Swapping residues in a minibinder against a LanC family protein

The target was a lanthionine synthetase LanC family protein from Streptomyces phaeochromogenes.

Target sequence: MITGAPDDAETLAVGALEWLLKAARDVDDGLTWPNTLADDEFNPTLYNGTSGVLPALLDAWRYFADDRYADAALRGARSVADALDDWEDSGLYTGVAGMAVALQGVHRVLGDTAAGASAERALDVLRSRYDGAGWND

Starting binder sequence: GRELRERAREIFLRLAEHAREDLGSEDIARRLRRFADVVADPDSSEEEILRALREVVDAIRRAADDGEVPLLPAMSLAATVALRFLRYRREARS

The predicted pose of the binder on its target:
């Protein structure tokens, strides 16, 4: 029996997080989030994409200590990492730099070594683009 | 105290700018600015603060459900606003 049920503010937070989790789609061994209610396009980037969802899930984990949020963040990080080699944009908002930031956050908050390795791989991708053709091309 | 409330105000004002820039919604930004002011006002009751929080979260969900704003930033923003308030409240009560 639940005692000390969440108050109004906790109920609002849990409701928003449930809305977020319900919108997630399974992709291989990861999670991704659609851009619109009717859209099933995958977007791994920081804004309007899966990388942007991860900070909210990490905040939820730190506040509630509920493994659902950590598991979702780890699976989201997996889908972001899987997109690194093929994603052409290098920028913060819509590109690999923002994906690296999100992966670093998952590593730092959850201690996940795979996310840390993926963040390093993202940095290697950016370095190779900078050395060859310049970063902001 | 006052320093904590002022820091909370700054957080929600920054989130209001994200609502304007990322969602393209002046209505949600205005609601977040009002929420920031309500949180920072030492005379605000808990009921007033919670009502303002609920109004912001509900407005974001309605805008997303109606297709007026992008879904992912809306979900992220709604969760972030509520979680940042919970973190603030926990610190304020400690």
């Amino acid at each position: 029996m639940i005692t000390g049920a969440p108050d109004d503010a906790e109920t609002l937070a849990v409701g928003a997080l449930e809305w977020l989790l319900k919108a997630a789609r399974d992709v291989d061994d990861g999670l991704t989030w659609p851009n619109t209610l009717a859209d099933d396009e995958f977007n791994p980037t920081l804004y309007n994409g899966t990388s942007g969802v991860l900070p909210a899930l990490l905040d939820a984990w730190r506040y509630f200590a509920d493994d659902r949020y950590a598991d979702a963040a780890l699976r989201g990080a997996r889908s972001v990492a899987d997109a690194l080699d093929d994603w052409e944009d290098s920028g913060l908002y819509t590109g690999v730099a923002g994906m690296a930031v999100a992966l670093q956050g998952v590593h730092r908050v959850l201690g996940d070594t795979a996310a840390g390795a993926s963040a390093e791989r993202a940095l290697d991708v950016l370095r190779s683009r900078y050395d060859g053709a310049g970063w902001n091309d | 105290g006052r320093e904590l409330r002022e820091r909370a105000r700054e957080i929600f004002l920054r989130l209001a700018e994200h609502a304007r820039e990322d969602l393209g919604s002046e209505d949600i930004a205005r609601r977040l600015r009002r929420f920031a002011d309500v949180v920072a006002d030492p005379d605000s009751s808990e009921e007033e603060i919670l009502r303002a929080l609920r109004e912001v979260v509900d407005a974001i969900r309605r805008a997303a459900d109606d297709g007026e704003v992008p879904l992912l930033p809306a979900m992220s923003l709604a969760a972030t606003v509520a979680l940042r308030f919970l973190r603030y409240r926990r610190e304020a009560r400690s």

All structures and effects on binding were predicted by computer, and none was measured.

The first round made L72Y+A82L, and predicted affinity decreased. In the binder's fourth helix, Leu72 had nestled among target residues including Pro34, Asn48, Gly49 and Val53. Tyrosine gave these up, keeping Trp33 and Asn35 and reaching Leu46. Binder Leu82 added target Leu12 to the Ala13 contact, but packing on target Leu17 was lost, so either larger side chain may have disturbed the helix's fit. The starting design remained the reference, the best design so far.

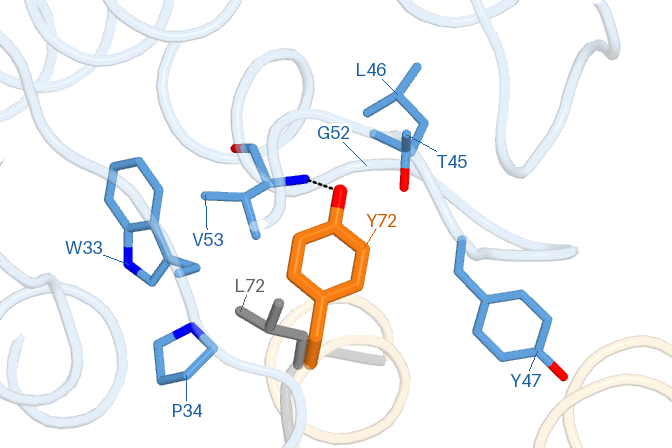
L72Y near target Trp33, Pro34, Leu46 and Val53, with the old side chain gray, the new one orange and target residues blue. The close-ups each come from a single predicted structure, whose polar contacts are dashed; the text goes by what most predictions agree on, which may be fewer bonds.

Round 2 brought L72P+T80R and an increase in predicted affinity. Binder Pro72, a compact residue suited to the start of a helix, retained target Pro34, Asn35, Asn48 and Gly49. Binder Thr80 had only grazed target Ala56, whereas the longer, positive arginine lay against it and formed a salt bridge with Asp59. That bridge was a plausible source of the gain, though the swaps were not tested apart. Both were carried forward in the new reference.

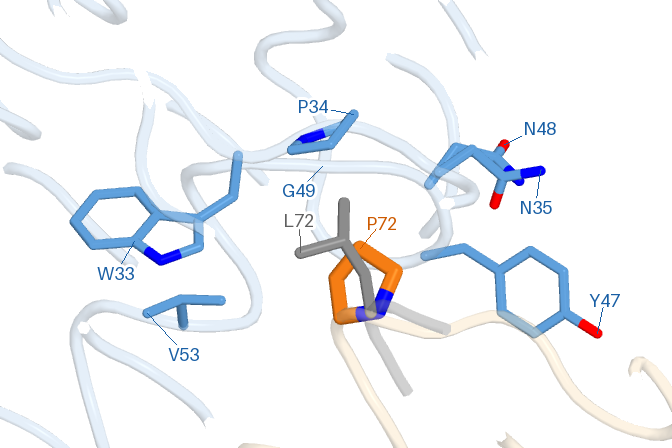
L72P beside target Pro34, Asn35, Asn48 and Gly49.

With L71N+P73L in round 3, predicted affinity decreased. Binder Leu71 had covered target Trp19, Thr36 and Leu37, and the polar asparagine kept only the backbone hydrogen bond to Asn35. Binder position 73 touched target Tyr47 as either proline or leucine, so the lost hydrophobic packing at 71 seemed the likelier cause. The reference stood.

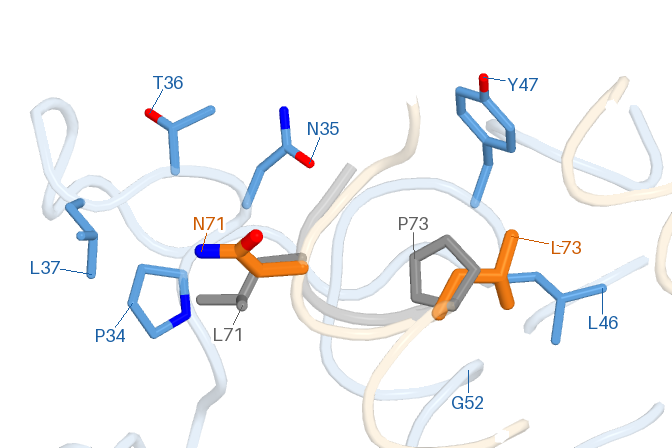
L71N+P73L among target Asn35, Thr36, Leu37 and Tyr47.

Round 4 tried V69P+P73L, which increased predicted affinity. In the loop before the binder's fourth helix, Val69 had made no lasting contact, but proline rested against target Tyr47, as its ring often does with aromatic residues. Binder Leu73 touched target Tyr47 and Gly52. Binder Glu68 also gained a hydrogen bond to Tyr47 and binder Asp22 met target Tyr93, although some contacts with target Trp19 and Asn35 went. P73L had now appeared in both a loss and a gain, so the accompanying swap evidently mattered. This design, with both swaps, became the reference.

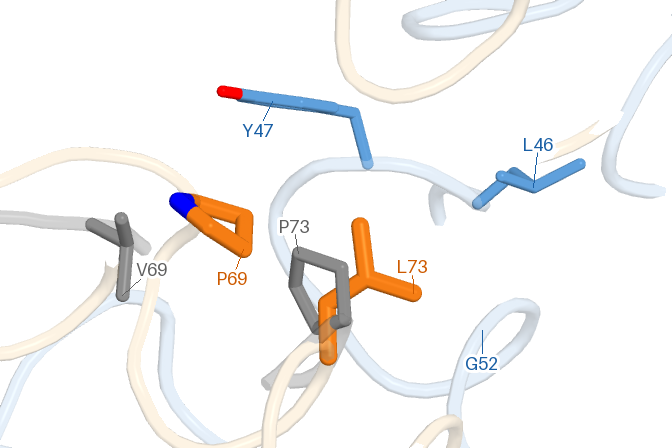
V69P+P73L around target Leu46, Tyr47 and Gly52.

R80F+R90I followed in round 5, and predicted affinity decreased sharply. Binder Phe80 touched target Asp59 but could not pair with its charge, and it lost arginine's packing on Pro55 and Ala56. Binder Ile90 still lay against target Tyr63, without the hydrogen bonds Arg90 had made to that residue, including its backbone. The binder shifted on the target. Hydrophobic contact appeared a poor substitute for these polar links, and the pair was discarded.

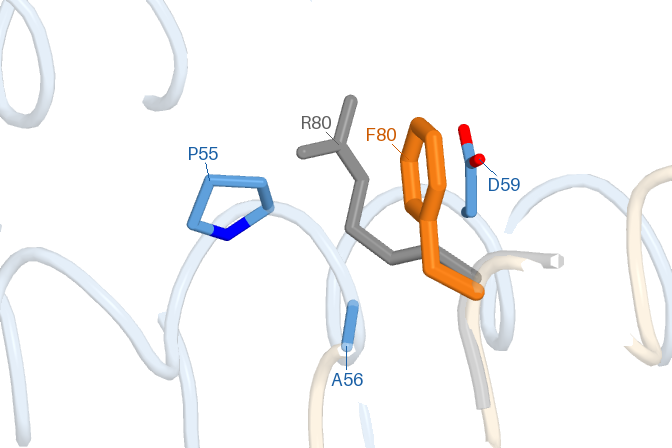
R80F next to target Pro55, Ala56 and Asp59.

In round 6, E68K+L83R produced a large decrease in predicted affinity. Binder Lys68 lost the hydrogen bond that glutamate had accepted from target Tyr47. Binder Leu83 had filled a largely hydrophobic patch including target Ala13, Leu17, Ala60 and Phe64. Arginine left those residues, keeping Tyr63 and forming a salt bridge with Asp59. The extra charge pair apparently could not repay the losses, and the reference was unchanged.

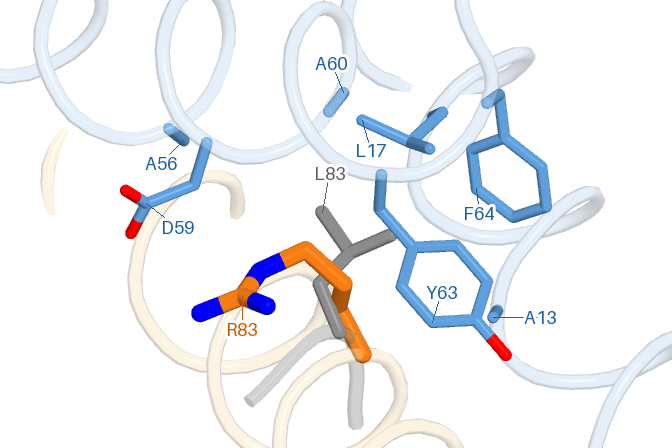
L83R with target Ala13, Leu17, Asp59, Ala60, Tyr63 and Phe64.

Predicted affinity decreased with P70I+L73W in round 7. Binder Ile70 traded proline's contact with target Tyr47 for Trp19 and a backbone hydrogen bond to Asn35. Binder Trp73 spread beyond target Tyr47 and Gly52 to Leu46 and Tyr93. However, the binder moved, and its Asp22 lost both packing and a hydrogen bond with Tyr93. The bulky ring may have won local contact at the expense of the overall fit. Neither swap was kept.

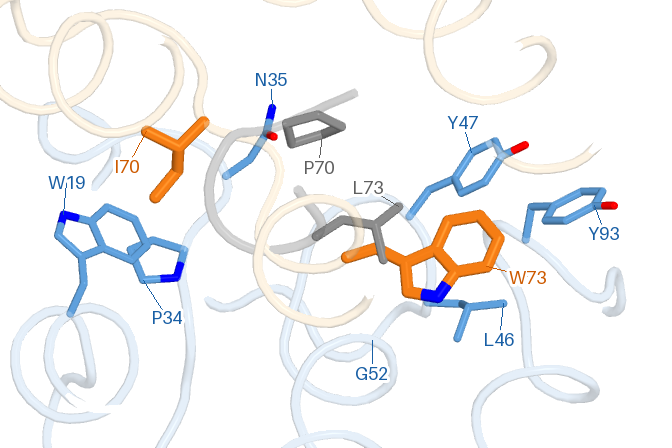
P70I+L73W among target Trp19, Asn35, Leu46, Tyr47 and Tyr93.

Round 8 changed the binder's first helix with F12L+D22T, and predicted affinity decreased. Binder position 12 had no stable target contact before or after, so any effect there was probably indirect, through the binder's own fold. The uncharged Thr22 lost aspartate's hold on target Tyr93. The binder also repositioned, and its Glu68 no longer bonded to target Tyr47. The reference stayed.

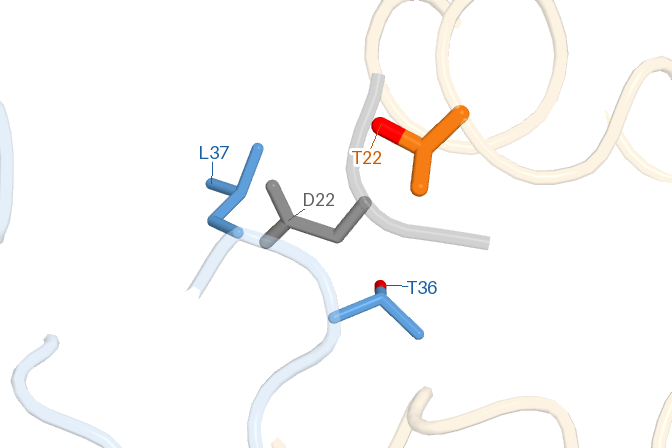
D22T near target Thr36 and Leu37, with the old binder laid onto the new pose.

A decrease in predicted affinity came with E21W+R90Q in round 9. Binder position 21 merely brushed target Tyr93, whether as glutamate or tryptophan. Binder Gln90 lost arginine's hydrogen bonds to target Tyr63 and nearly all its packing there. Glutamine can donate hydrogen bonds, but it may have been too short to make these. The pair was dropped.

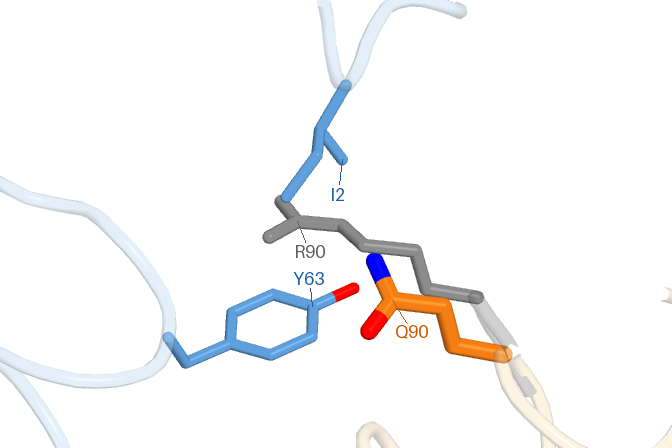
R90Q near target Ile2 and Tyr63.

Round 10 introduced M75E+S76L, for a steep decrease in predicted affinity. Binder Met75 had lain on target Ala16, Trp19 and Leu20. Glutamate lost Ala16 and put a charge against the remaining hydrophobic side chains, which was probably costly. Binder Leu76 touched target Gly52 and Val53 but could not replace serine's hydrogen bond to the Gly52 backbone. The binder shifted, losing its hydrogen bonds to target Tyr47 and Tyr93, and the reference held.

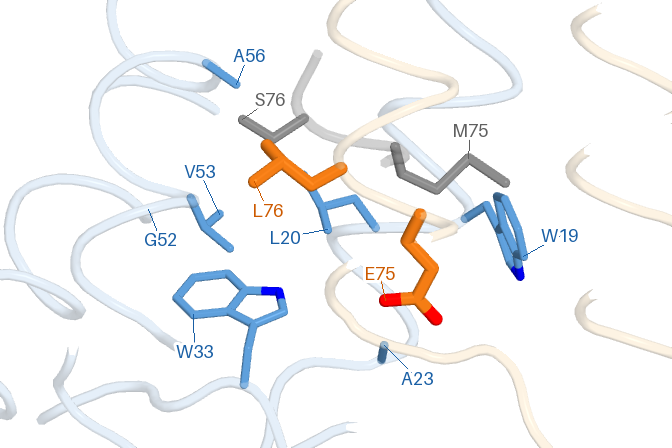
M75E+S76L against target Trp19, Leu20, Gly52 and Val53.

Under D22L+P70T in round 11, predicted affinity decreased. Binder Leu22 lay on target Tyr47 and gave up aspartate's hydrogen bond to Tyr93. Binder Thr70 met target Trp19 and Leu37, where proline had met Asn35 and Tyr47. Binder Glu21 took over from Glu68 in bonding to Tyr47, but the rearranged contacts seemed not to match the old ones. Both swaps were set aside.

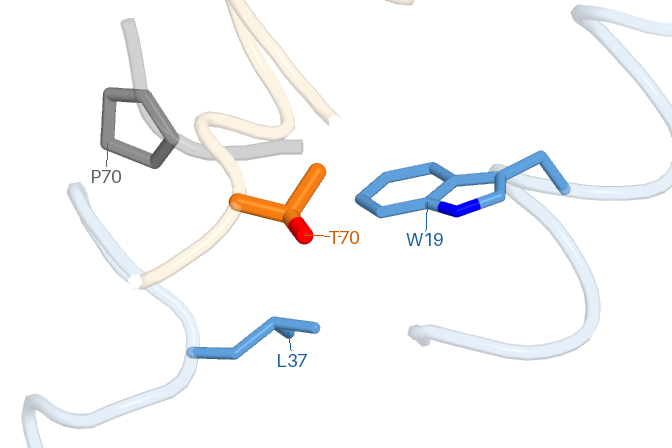
P70T beside target Trp19 and Leu37, with the old binder superimposed on the new pose.

Round 12 tested A82V+R90M, and predicted affinity decreased. Binder Val82 reached target Ala9 and Leu12 as well as Ala13, while binder Met90 lay on target Tyr63 without hydrogen bonding. The salt bridge from binder Arg80 to target Asp59 disappeared too. As in round 1, a larger residue at 82 gained contacts without a net benefit, though a second swap again obscured its effect. The reference was retained.

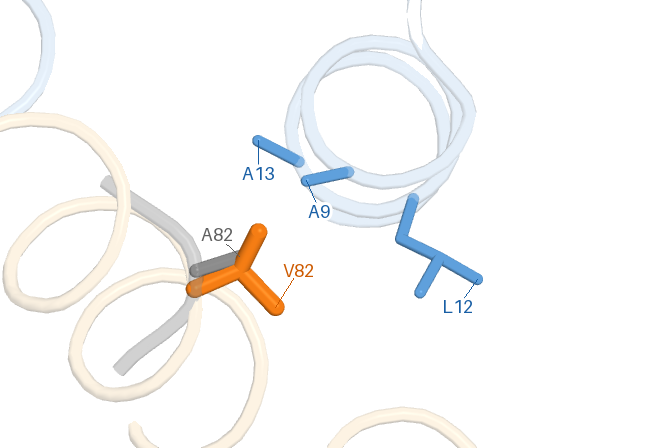
A82V facing target Ala9, Leu12 and Ala13.

P70S+R87Q decreased predicted affinity in round 13. Binder Ser70 exchanged proline's packing on target Asn35 and Tyr47 for a hydrogen bond to the Tyr47 backbone. Binder Gln87 removed a positive charge from beside target Arg62, but also lost most of arginine's contact with Tyr63. Any relief from repulsion was apparently outweighed, perhaps partly because binder Asp22 left target Tyr93. Neither swap went forward.

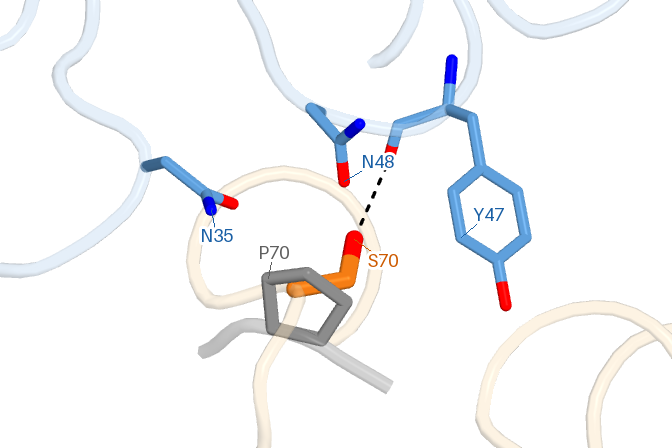
P70S near target Asn35, Tyr47 and Asn48.

After E21K+R54S in round 14, predicted affinity was essentially unchanged. Binder Glu21 had only skimmed target Tyr93, and lysine found no stable partner. In the binder's third helix, position 54 made only glancing contact with target Pro6, Asp7 and Leu12 as either arginine or serine. Both positions seemed peripheral, and the reference stayed in place.

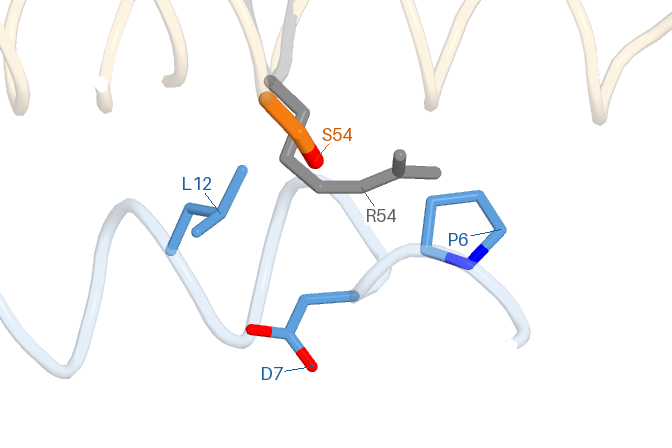
R54S near target Pro6, Asp7 and Leu12.

Round 15 combined L71F+R84I, and predicted affinity decreased markedly. Binder Phe71 left target Trp19 for Leu37 and a backbone hydrogen bond to Asn35. Binder Arg84 had formed a salt bridge with target Asp59, while the short, neutral isoleucine had no sustained contact at all. Hydrogen bonds from binder Asp22 to target Tyr93 and from binder Glu68 to target Tyr47 also vanished. The damage probably had several sources, and the design was rejected.

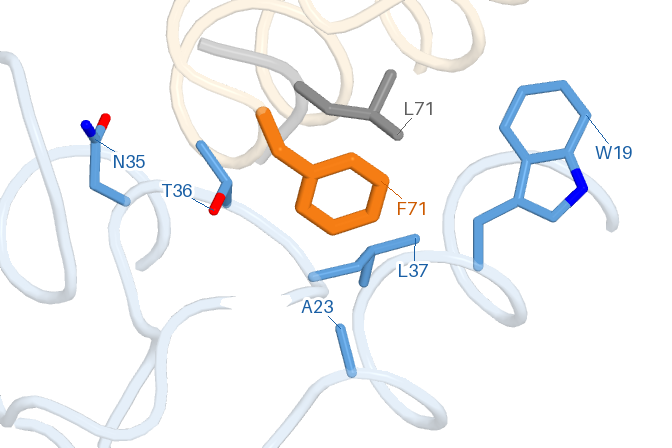
L71F among target Trp19, Asn35, Thr36 and Leu37.

P70I+L73S left predicted affinity about level in round 16. Binder Ile70 touched target Trp19, Asn35 and Leu37, with a backbone hydrogen bond to Asn35. Binder Ser73 lost target Gly52 but stayed against Tyr47 and bonded to its backbone. Binder Arg14 arrived at target Tyr93 as Asp22 left. This design differed from that of round 7 only at position 73, so serine suited it better than tryptophan, at least alongside Ile70. With no gain, the reference was kept.

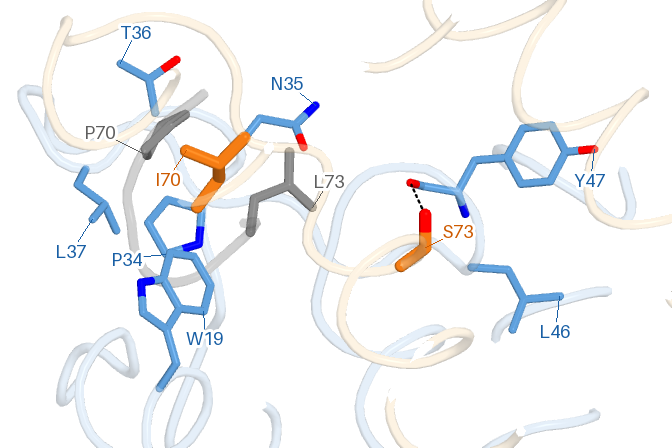
P70I+L73S near target Trp19, Asn35, Leu37 and Tyr47, with the old binder overlaid on the new pose.

In round 17, L71N+S76A gave a decrease in predicted affinity. Binder Asn71 retained little of leucine's contact with target Trp19, echoing round 3. Binder Ala76, lacking a hydroxyl, lost the hydrogen bond to the target's Gly52 backbone and hardly touched its surroundings. Unlike Leu76, alanine was unlikely to crowd the site, which suggested that the hydroxyl itself was useful, though Asn71 could also explain the result. The reference was unaltered.

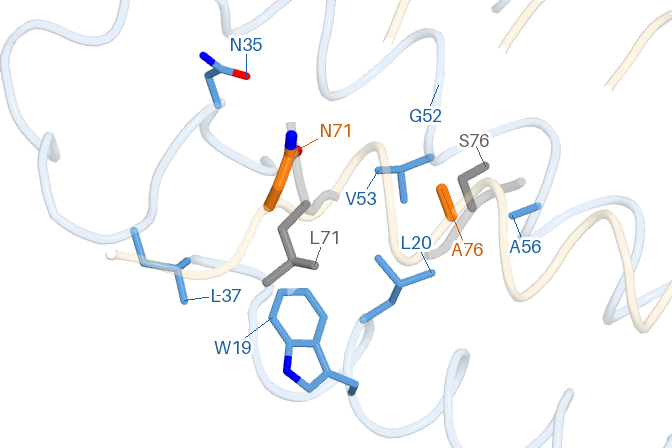
L71N+S76A with target Trp19, Leu20, Gly52 and Val53.

Round 18 made P70S+R84F, and predicted affinity decreased. Binder Ser70 again replaced proline's packing with a hydrogen bond to the target's Tyr47 backbone. Binder Phe84 scarcely reached target Asp59 and could form no salt bridge. Both neutral replacements of Arg84 had thus accompanied losses, consistent with a need for positive charge there. The pair was not adopted.

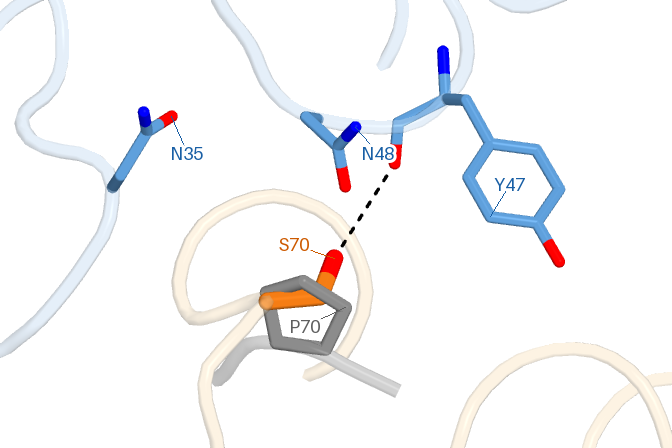
P70S beside target Asn35, Tyr47 and Asn48.

The best design overall was the reference from round 4, carrying V69P+L72P+P73L+T80R. Its predicted affinity exceeded that of the start, and its interface was modelled with confidence.

Final binder sequence: GRELRERAREIFLRLAEHAREDLGSEDIARRLRRFADVVADPDSSEEEILRALREVVDAIRRAADDGEPPLPLAMSLAARVALRFLRYRREARS

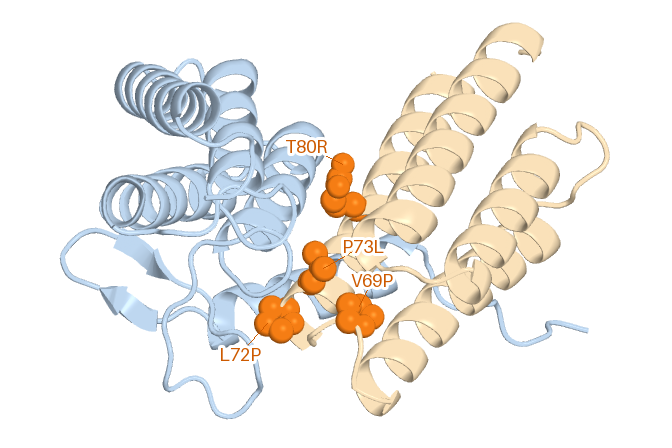
The whole final complex, with the target pale blue, the binder pale orange and the side chains that differ from the start as orange spheres.

Because swaps came in pairs, the lessons for single positions were inferences. The predictions favored a binder whose fourth helix carried most of the interface, with hydrophobic side chains on the target's hydrophobic surface: Leu71 and Pro72 on target Trp19, Met75 on target Ala16, Trp19 and Leu20, and Leu83 in the patch around target Leu17 and Phe64. Binder Ala79, Ala82, Phe85 and Leu86 extended that surface.

Around it, the predictions favored specific polar partners: binder Arg80 and Arg84 for target Asp59, binder Arg90 for target Tyr63, and binder Ser76 for the target's Gly52 backbone. Target Tyr47 was well served by binder Glu68, Pro69, Pro70 and Leu73, and target Tyr93 by binder Asp22. There was some latitude, since isoleucine at binder position 70 with serine at 73 was tolerated, as were lysine at 21 and serine at 54 together.

The predictions argued against charge at binder positions 75 and 83, asparagine at 71, neutral replacements for the arginines at 80, 84 and 90, and added bulk at 72, 73, 76 and 82. New local contacts repeatedly failed to help when established packing or polar links were lost in exchange.